User: How can a nanobody grip a largely helical surface where greasy side chains lie among acidic ones? The target is a LAGLIDADG homing endonuclease from Rotaria sp. Silwood2, possibly just one domain of it.

Target: MQQKLNSIQKFDRHSNPKIWLKHIIEKFDLLQLSSPERNELISEILTGDALIWYIEQQDDMPTFITFMKNFLQYFDIPSLKTDSSKKFNSRTILLKESEDTITNCLRNQLLIMNLEKLQKYSGK

Starting nanobody: QVQLVESGGGLVQPRGSLRLSCAASGFTVSEYHMSWYRQAPGKEREMVSTIIRNSPRTNYSDSVKGRFTISRDNAKNTVYLHMNSLKPEDTAVYYCNARRRGSSPWGQGTQVTVSS

The predicted pose of the binder on its target:
């Protein structure tokens, strides 16, 4: 496990957070990690000020879902330039692919959580 | 009972050294992220250093990097902060914190004063 994580560039604000998060999701999917396992590994994929932020805010992020949402809210400063001057390019494609990957991951994690809630109630 | 007790604070000269200790009871220090924070008068409390649970991995704020070293002694269930090259701006109350989901106990703090 840890050797496979060593190939991941840890996040410390120097990379685009959406693009970085896409790569994390892809790696975790490849390793077939469960939602709890992903959440336990967050401290291993962060460094510097991002790691400090995570440790201090950890109680507000009890799941990988809440980590992804809070991570993007804190580190992803959206471009305010949304007008027609934006041109199609490889970075725009990569950002769109990253948003899609993140959205699909959020949907899958929410589905798993809802199924677990149904199992809890049905066990009455 | 979960408890953290800091010790080793005091008055020290600039460029001096000091070792803070954080003795834990009621839990195992290696199973938590163990951190030192500090709070200077009129400032918000800030994280100084962390040693990662179940890992030798450490992290430092930019203001102390290269001068401070965090370490963990599992046999004594104790975390240390070795402070070297101390500056007047390091004057603060230093707090030990353990963090695990749903549990974040704090110590009472130990005063470090660096004066010329």
């Amino acid at each position: 496990m840890q050797q496979k994580l060593n190939s991941i560039q840890k996040f410390d604000r120097h990379s685009n957070p959406k693009i970085w998060l896409k790569h994390i999701i892809e790696k975790f999917d490849l390793l077939q990690l469960s939602s709890p396992e992903r959440n336990e590994l967050i401290s291993e994929i962060l460094t510097g000020d991002a790691l400090i932020w995570y440790i201090e805010q950890q109680d507000d992020m009890p799941t990988f879902i809440t980590f992804m949402k809070n991570f993007l809210q804190y580190f992803d400063i959206p471009s305010l330039k949304t007008d027609s001057s934006k041109k199609f390019n490889s970075r725009t494609i990569l950002l769109k692919e990253s948003e899609d990957t993140i959205t699909n991951c959020l949907r899958n994690q929410l589905l798993i959580m809802n199924l677990e809630k149904l199992q809890k109630y049905s066990g009455k | 009972q979960v408890q953290l007790v800091e010790s080793g604070g005091g008055l020290v000269q600039p460029r001096g050294s000091l070792r803070l200790s954080c003795a834990a009871s009621g839990f195992t220090v290696s199973e938590y992220h163990m951190s030192w924070y500090r709070q200077a008068p009129g400032k918000e409390r800030e994280m100084v250093s962390t040693i990662i649970r179940n890992s030798p991995r450490t992290n430092y704020s930019d203001s102390v990097k290269g001068r401070f070293t965090i370490s963990r002694d599992n046999a004594k269930n104790t975390v240390y902060l070795h402070m070297n090259s101390l500056k007047p701006e390091d004057t603060a109350v230093y707090y030990c914190n353990a963090r695990r989901r749903g549990s974040s106990p704090w110590g009472q703090g130990t005063q470090v004063t660096v004066s010329s």

Expert: It has to cover nonpolar atoms without stranding charged groups away from water or a partner. None of these binders has been made or assayed; structures and outcomes alike are computed. Numbering runs sequentially along each chain, not by an antibody scheme. Each candidate is a variant of the baseline, the best nanobody so far, and is judged against it.

User: What does arginine 53 to glycine do, in the CDR2 loop?

Expert: The starting design has no reliable pose, so Arg53's partners are unknown. The swap is predicted to be harmless but no improvement, and is not kept. Gly53 makes no lasting contact.

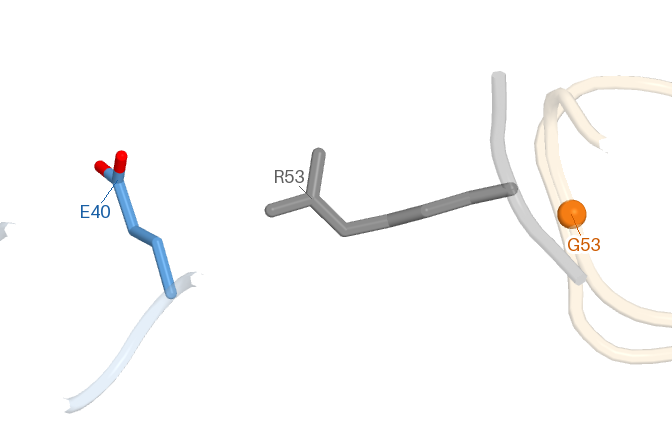
Arginine 53 to glycine near target Glu40, with the old side chain gray, the new residue orange and the target blue. These views use one predicted model apiece and draw its polar contacts as dashes; some don't hold up in repeat predictions, and the text doesn't count them.

User: What about isoleucine 52 to leucine, arginine 57 to tyrosine and asparagine 59 to serine together?

Expert: These CDR2 residues have no assignable contacts either. The candidate is a predicted loss. Its placement stays uncertain, and no single swap can be blamed.

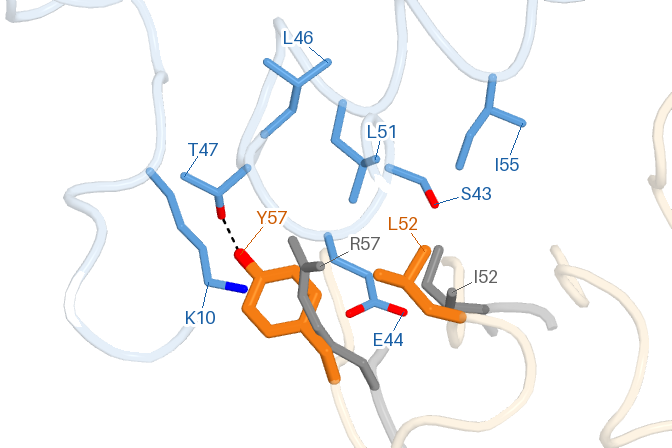
Arginine 57 to tyrosine and isoleucine 52 to leucine, with target Lys10, Glu44 and Leu51.

User: And arginine 57 to alanine?

Expert: Arg57 has no known partner, and trimming it is expected to leave affinity about the same. The pose is still unresolved, and arginine stays.

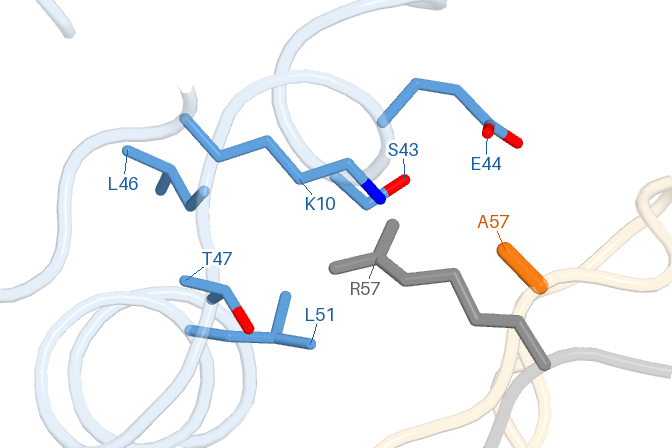
Arginine 57 to alanine, with target Lys10, Ser43 and Glu44.

User: How does threonine 50 to arginine fare?

Expert: What Thr50 touches from CDR2 is unclear. This candidate is less likely to bind, by the model, with no dependable pose to explain why.

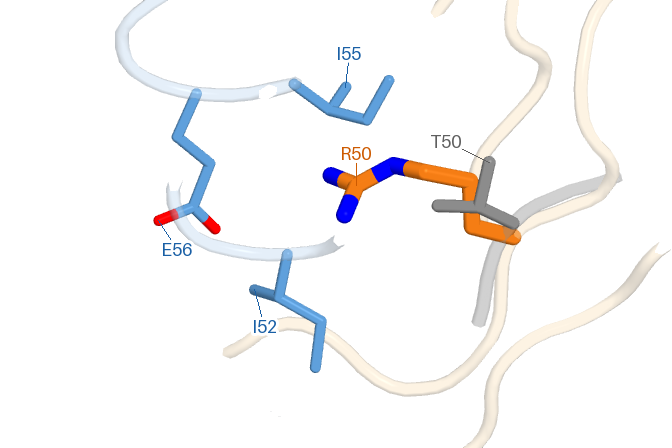
Threonine 50 to arginine, with target Ile52, Ile55 and Glu56.

User: What of arginine 57 to tryptophan?

Expert: Arg57 still cannot be placed against the target. The swap is predicted to be harmful, and the pose remains unsettled. Since alanine is tolerated, the bulky ring may matter more than the missing charge.

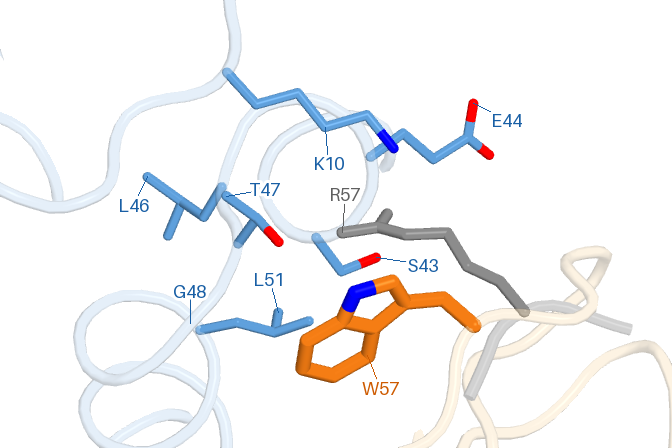
Arginine 57 to tryptophan, with target Lys10, Glu44 and Leu46.

User: And isoleucine 52 to leucine alone?

Expert: The binder's Ile52 has no defined contacts. This is a predicted gain and becomes the baseline. A pose now emerges, with Leu52 resting against target Leu51. Moving the branch one carbon away from the backbone may let the same nonpolar volume fit better.

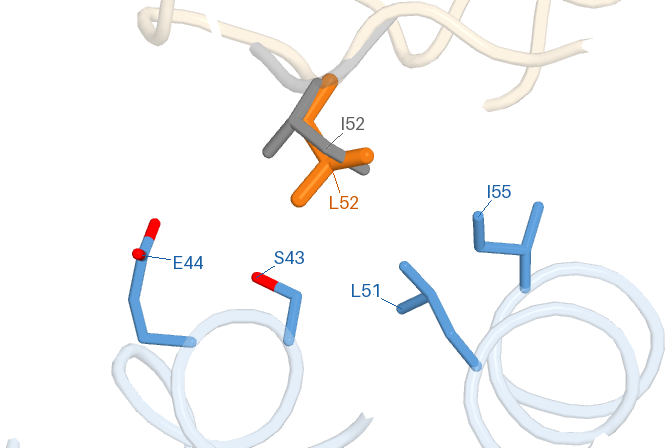
Isoleucine 52 to leucine, with target Ser43, Leu51 and Ile55.

User: In CDR3, what does arginine 99 to lysine do?

Expert: Arg99 lies against target Ile55 and Glu56 and hydrogen-bonds to the Ile55 backbone. The swap is predicted to be harmless, without displacing the baseline. Lys99 keeps only the Ile55 packing, suggesting the other contacts are dispensable.

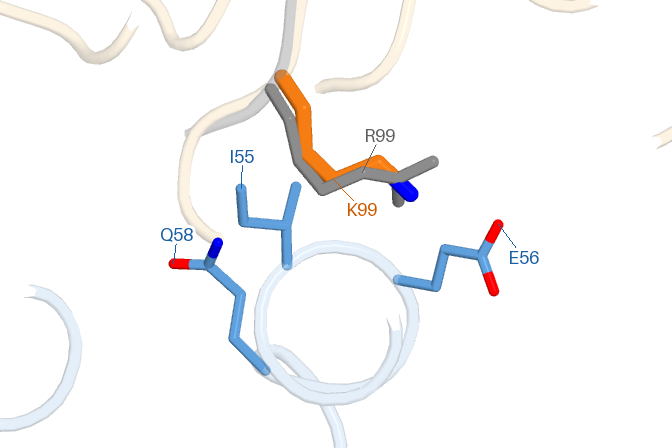
Arginine 99 to lysine, with target Ile55, Glu56 and Gln58.

User: And glycine 102 to tyrosine, in the same loop?

Expert: Gly102 hydrogen-bonds through its backbone to target Asp59. Predicted affinity hardly moves, so glycine stays. Tyr102 retains that bond and leans on Asp59, but a ring against a carboxylate probably offers little.

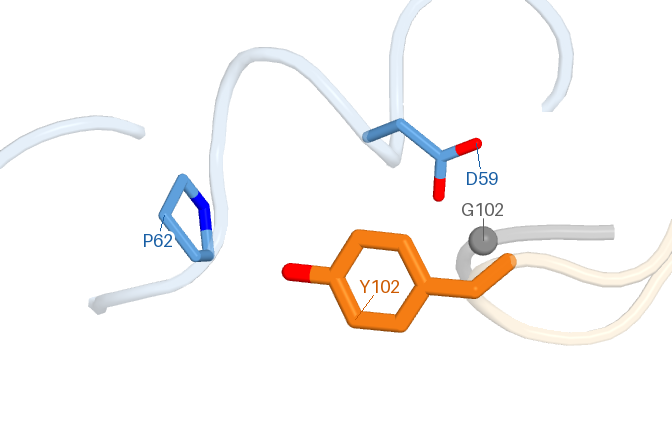
Glycine 102 to tyrosine, with target Asp59 and Pro62.

User: What about asparagine 59 to tyrosine?

Expert: The binder's Asn59 bonds to the backbone of target Gly48 and touches Leu51. The prediction is neutral, and the baseline stands. Tyr59 meets target Gly48 and Ile52 and hydrogen-bonds to Asp49, while binder Thr50 loses target Ile55. The exchanges may simply cancel.

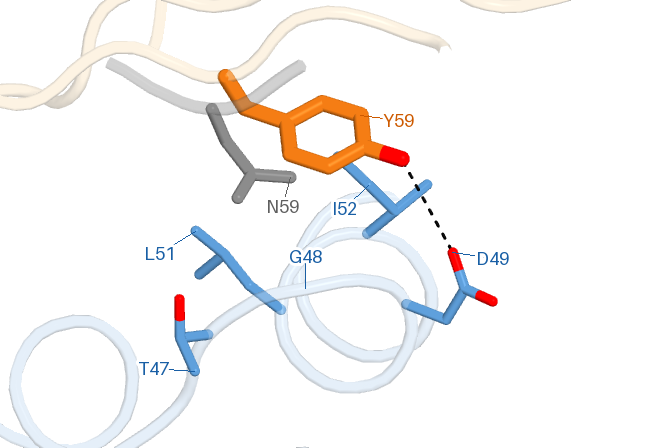
Asparagine 59 to tyrosine, with target Gly48, Asp49 and Ile52.

User: Suppose a candidate combines leucine 52 to phenylalanine, arginine 57 to isoleucine and glycine 102 to phenylalanine?

Expert: Leu52 touches target Leu51, and Gly102 bonds to target Asp59. Arg57 hydrogen-bonds to the target backbone at Ser43 and Leu46, and lies against the similarly charged Lys10. The combination is a large predicted loss. No reliable pose survives, and this candidate alone cannot separate the causes.

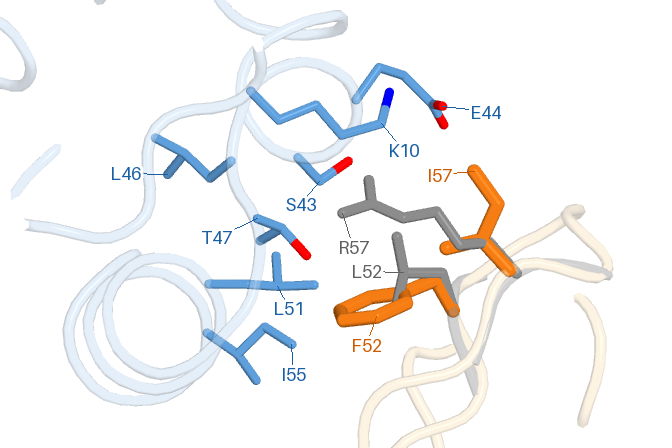
Arginine 57 to isoleucine and leucine 52 to phenylalanine, overlaid on the earlier pose, with target Lys10, Ser43 and Leu51.

User: How about leucine 52 to methionine?

Expert: Leu52 sits against target Leu51. Replacing it is expected to reduce affinity. The pose becomes uncertain, perhaps because flexible, unbranched methionine fills the space less snugly.

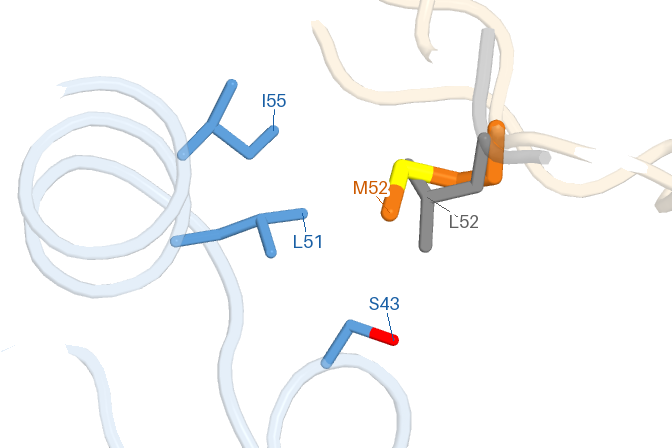
Leucine 52 to methionine, with target Ser43, Leu51 and Ile55.

User: And leucine 52 to phenylalanine by itself?

Expert: The same contact with target Leu51 is involved. This candidate is far less likely to bind, by the model, and cannot be placed with confidence. The ring is probably too large, and could be enough to account for the triple swap's loss.

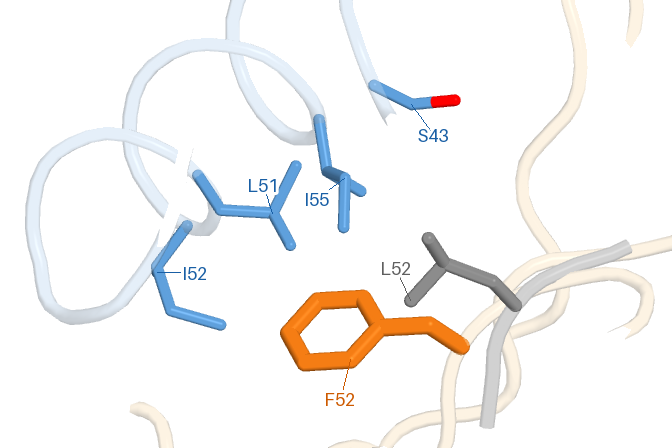
Leucine 52 to phenylalanine, with target Ser43, Leu51 and Ile55.

User: What happens with threonine 50 to valine, arginine 53 to lysine and arginine 99 to lysine?

Expert: Thr50 touches target Ile55, Arg53 forms a salt bridge with target Glu40, and Arg99 contacts target Ile55 and Glu56. The set is predicted to be helpful, and all three swaps enter the baseline. Val50 and Lys53 keep their predecessors' contacts, while Lys99 lies along target Ile55 and Gln58 and pairs with Asp59. Valine, with a methyl in place of a hydroxyl, may suit its greasy neighbour, but no candidate isolates it.

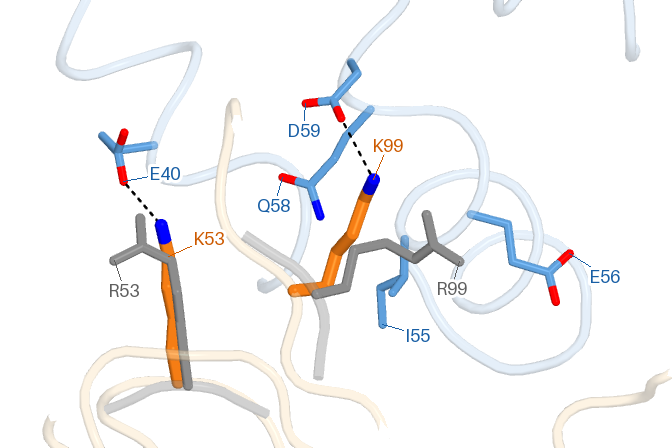
Arginine 99 to lysine and arginine 53 to lysine, with target Glu40, Ile55 and Asp59.

User: What does proline 56 to glycine do in CDR2?

Expert: Pro56 has no persistent contact with the target. The swap is a large predicted gain and is carried forward. Gly56 has none either, but its neighbours gain hydrogen bonds: Ser55 to target Glu44, and Asn59 to target Thr47. Releasing proline's backbone constraint plausibly lets the loop settle onto the surface.

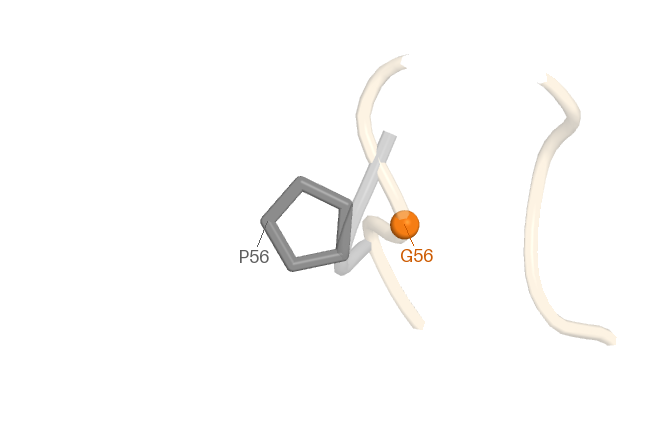
Proline 56 to glycine, with no target residue near enough to draw.

User: And asparagine 59 to tryptophan?

Expert: Asn59 now bonds to target Thr47 and the Gly48 backbone, and touches Gly48 and Leu51. The swap is predicted to be harmful. Trp59 reaches only target Ile52, and binder Met47 loses target Ile55, although binder Asp62 no longer crowds target Asp49. Unlike tyrosine earlier, tryptophan supplies no replacement hydrogen bond, which may explain the difference.

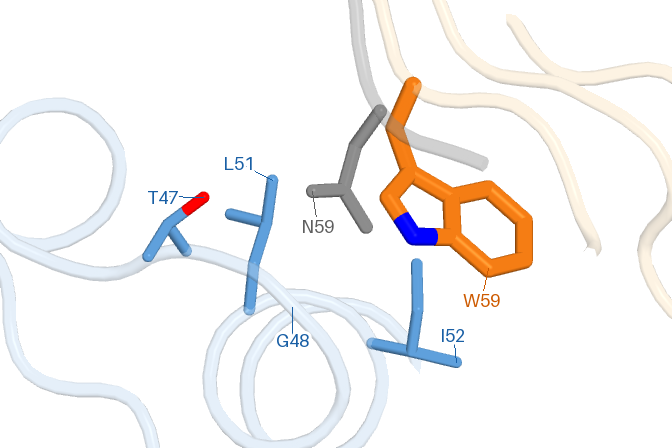
Asparagine 59 to tryptophan, with target Thr47, Gly48 and Ile52.

User: What about valine 29 to phenylalanine and histidine 33 to tyrosine in CDR1, plus glycine 56 to proline?

Expert: Only His33 has a steady partner, target Ile55. Together the swaps are expected to reduce affinity sharply. Tyr33 bonds to target Ser43 and also touches Ile55 and Gln58, while Phe29 and Pro56 find no partner. Binder Asn59 loses target Thr47 and Leu51, and binder Met47 slides from target Ile55 to Glu56. Restoring proline is a likely contributor, though the others may share the blame.

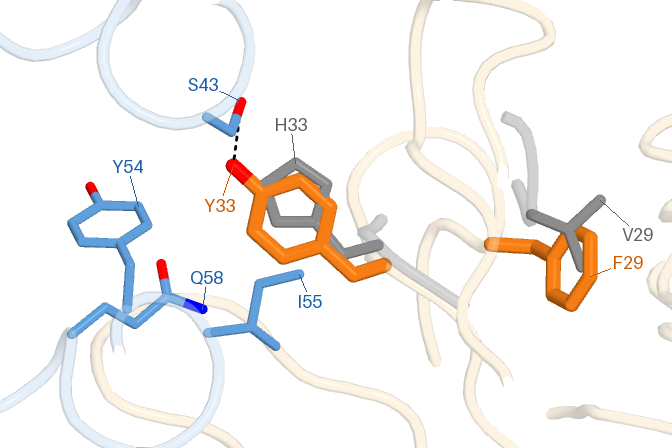
Histidine 33 to tyrosine and valine 29 to phenylalanine, with target Ser43, Ile55 and Gln58.

User: How do leucine 52 to glutamate, asparagine 59 to glycine and arginine 101 to serine fare?

Expert: Leu52 now touches target Ser43 and Leu51, and Asn59 holds target Thr47, Gly48 and Leu51. Arg101, in CDR3, bonds to target Tyr54 and the backbone of Gln58 and Met61. The predicted loss is large. The pose shifts: Glu52 bonds to target Ser43 and meets Ile55, while Gly59 and Ser101 merely graze the target. Some contacts appear elsewhere, but binder Lys53 and Ser55 lose their bonds to target Glu40 and Glu44. Adding an acid near an acidic surface while removing two hydrogen-bonding side chains probably costs too much.

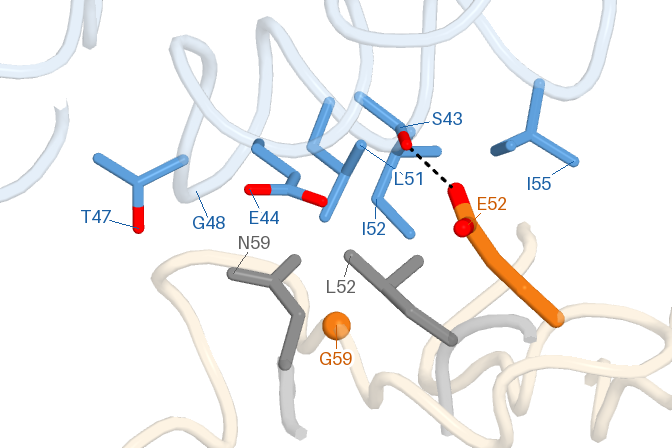
Leucine 52 to glutamate and asparagine 59 to glycine, with target Ser43, Thr47 and Leu51.

User: What of histidine 33 to isoleucine?

Expert: His33 rests on target Ile55. The candidate is less likely to bind, by the model. Ile33 preserves that contact, but binder Arg57 loses a salt bridge to target Glu44. The local packing does not explain the result, so the effect may be indirect.

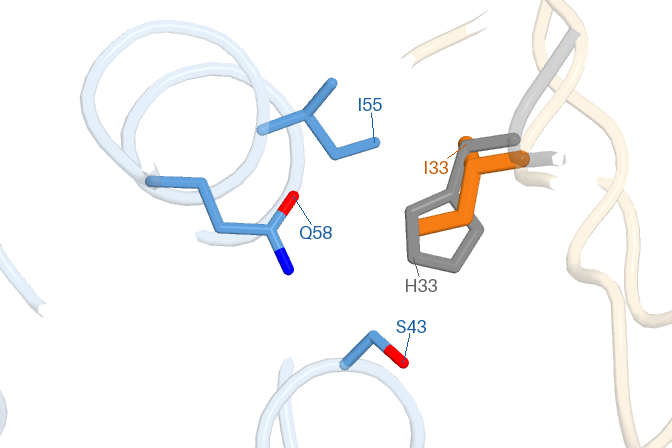
Histidine 33 to isoleucine, with target Ser43, Ile55 and Gln58.

User: And arginine 57 to glutamate?

Expert: Arg57 sits beside the target's positive Lys10, pairs with Glu44 and bonds to the backbone of Ser43 and Leu46. Reversing its charge is predicted to be harmful. Glu57 gains a salt bridge to target Lys10 but gives up the rest. Those bonds seem to matter in this pose, even though alanine is tolerated in the poorly placed starting design.

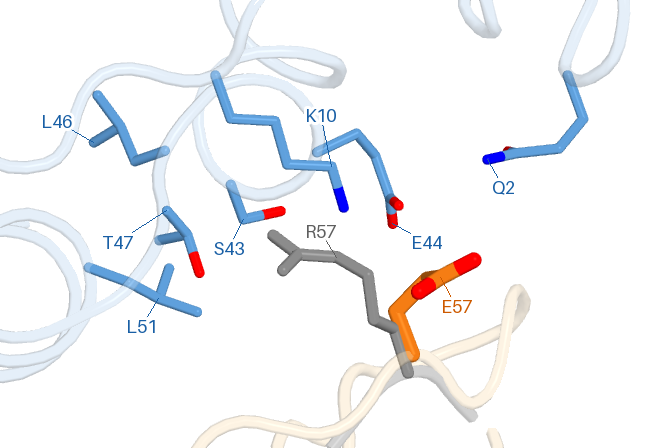
Arginine 57 to glutamate, with target Lys10, Ser43, Glu44 and Leu46.

User: Which design comes out best overall?

Expert: The one carrying threonine 50 to valine, isoleucine 52 to leucine, arginine 53 to lysine, proline 56 to glycine and arginine 99 to lysine. By the model, it is far more likely to bind than the start, with moderate confidence in its interface.

Final nanobody: QVQLVESGGGLVQPRGSLRLSCAASGFTVSEYHMSWYRQAPGKEREMVSVILKNSGRTNYSDSVKGRFTISRDNAKNTVYLHMNSLKPEDTAVYYCNAKRRGSSPWGQGTQVTVSS

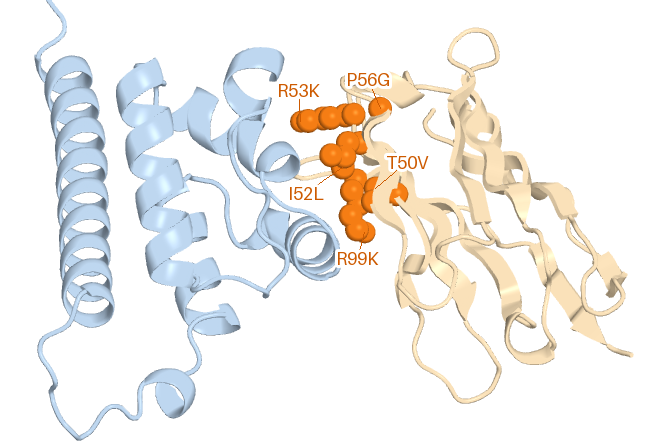
The final complex, with the target pale blue, the binder pale orange and side chains that differ from the start as orange spheres.

User: So what does this target want from a binder?

Expert: The predictions favor close-fitting cover for target Leu51, Ile52 and Ile55, supplied by binder His33, Met47, Val50 and Leu52. Shape appears decisive at binder position 52, where leucine outdoes isoleucine, methionine and especially phenylalanine.

Around that patch, they favor positive or hydrogen-bonding groups: Lys53 for target Glu40, Ser55 and Arg57 for target Glu44, and Asn59 for target Thr47 and Gly48. Framework Tyr37 bonds to target Glu56, while Arg101 and the Gly102 backbone reach target Tyr54 and Asp59. Glycine at binder position 56 seems to help by letting CDR2 adjust.

On the binder, the predictions argue against proline at 56, arginine at 50, isoleucine at 33, tryptophan at 57 or 59, and glutamate at 57, where easing one charge clash sacrifices a wider set of bonds.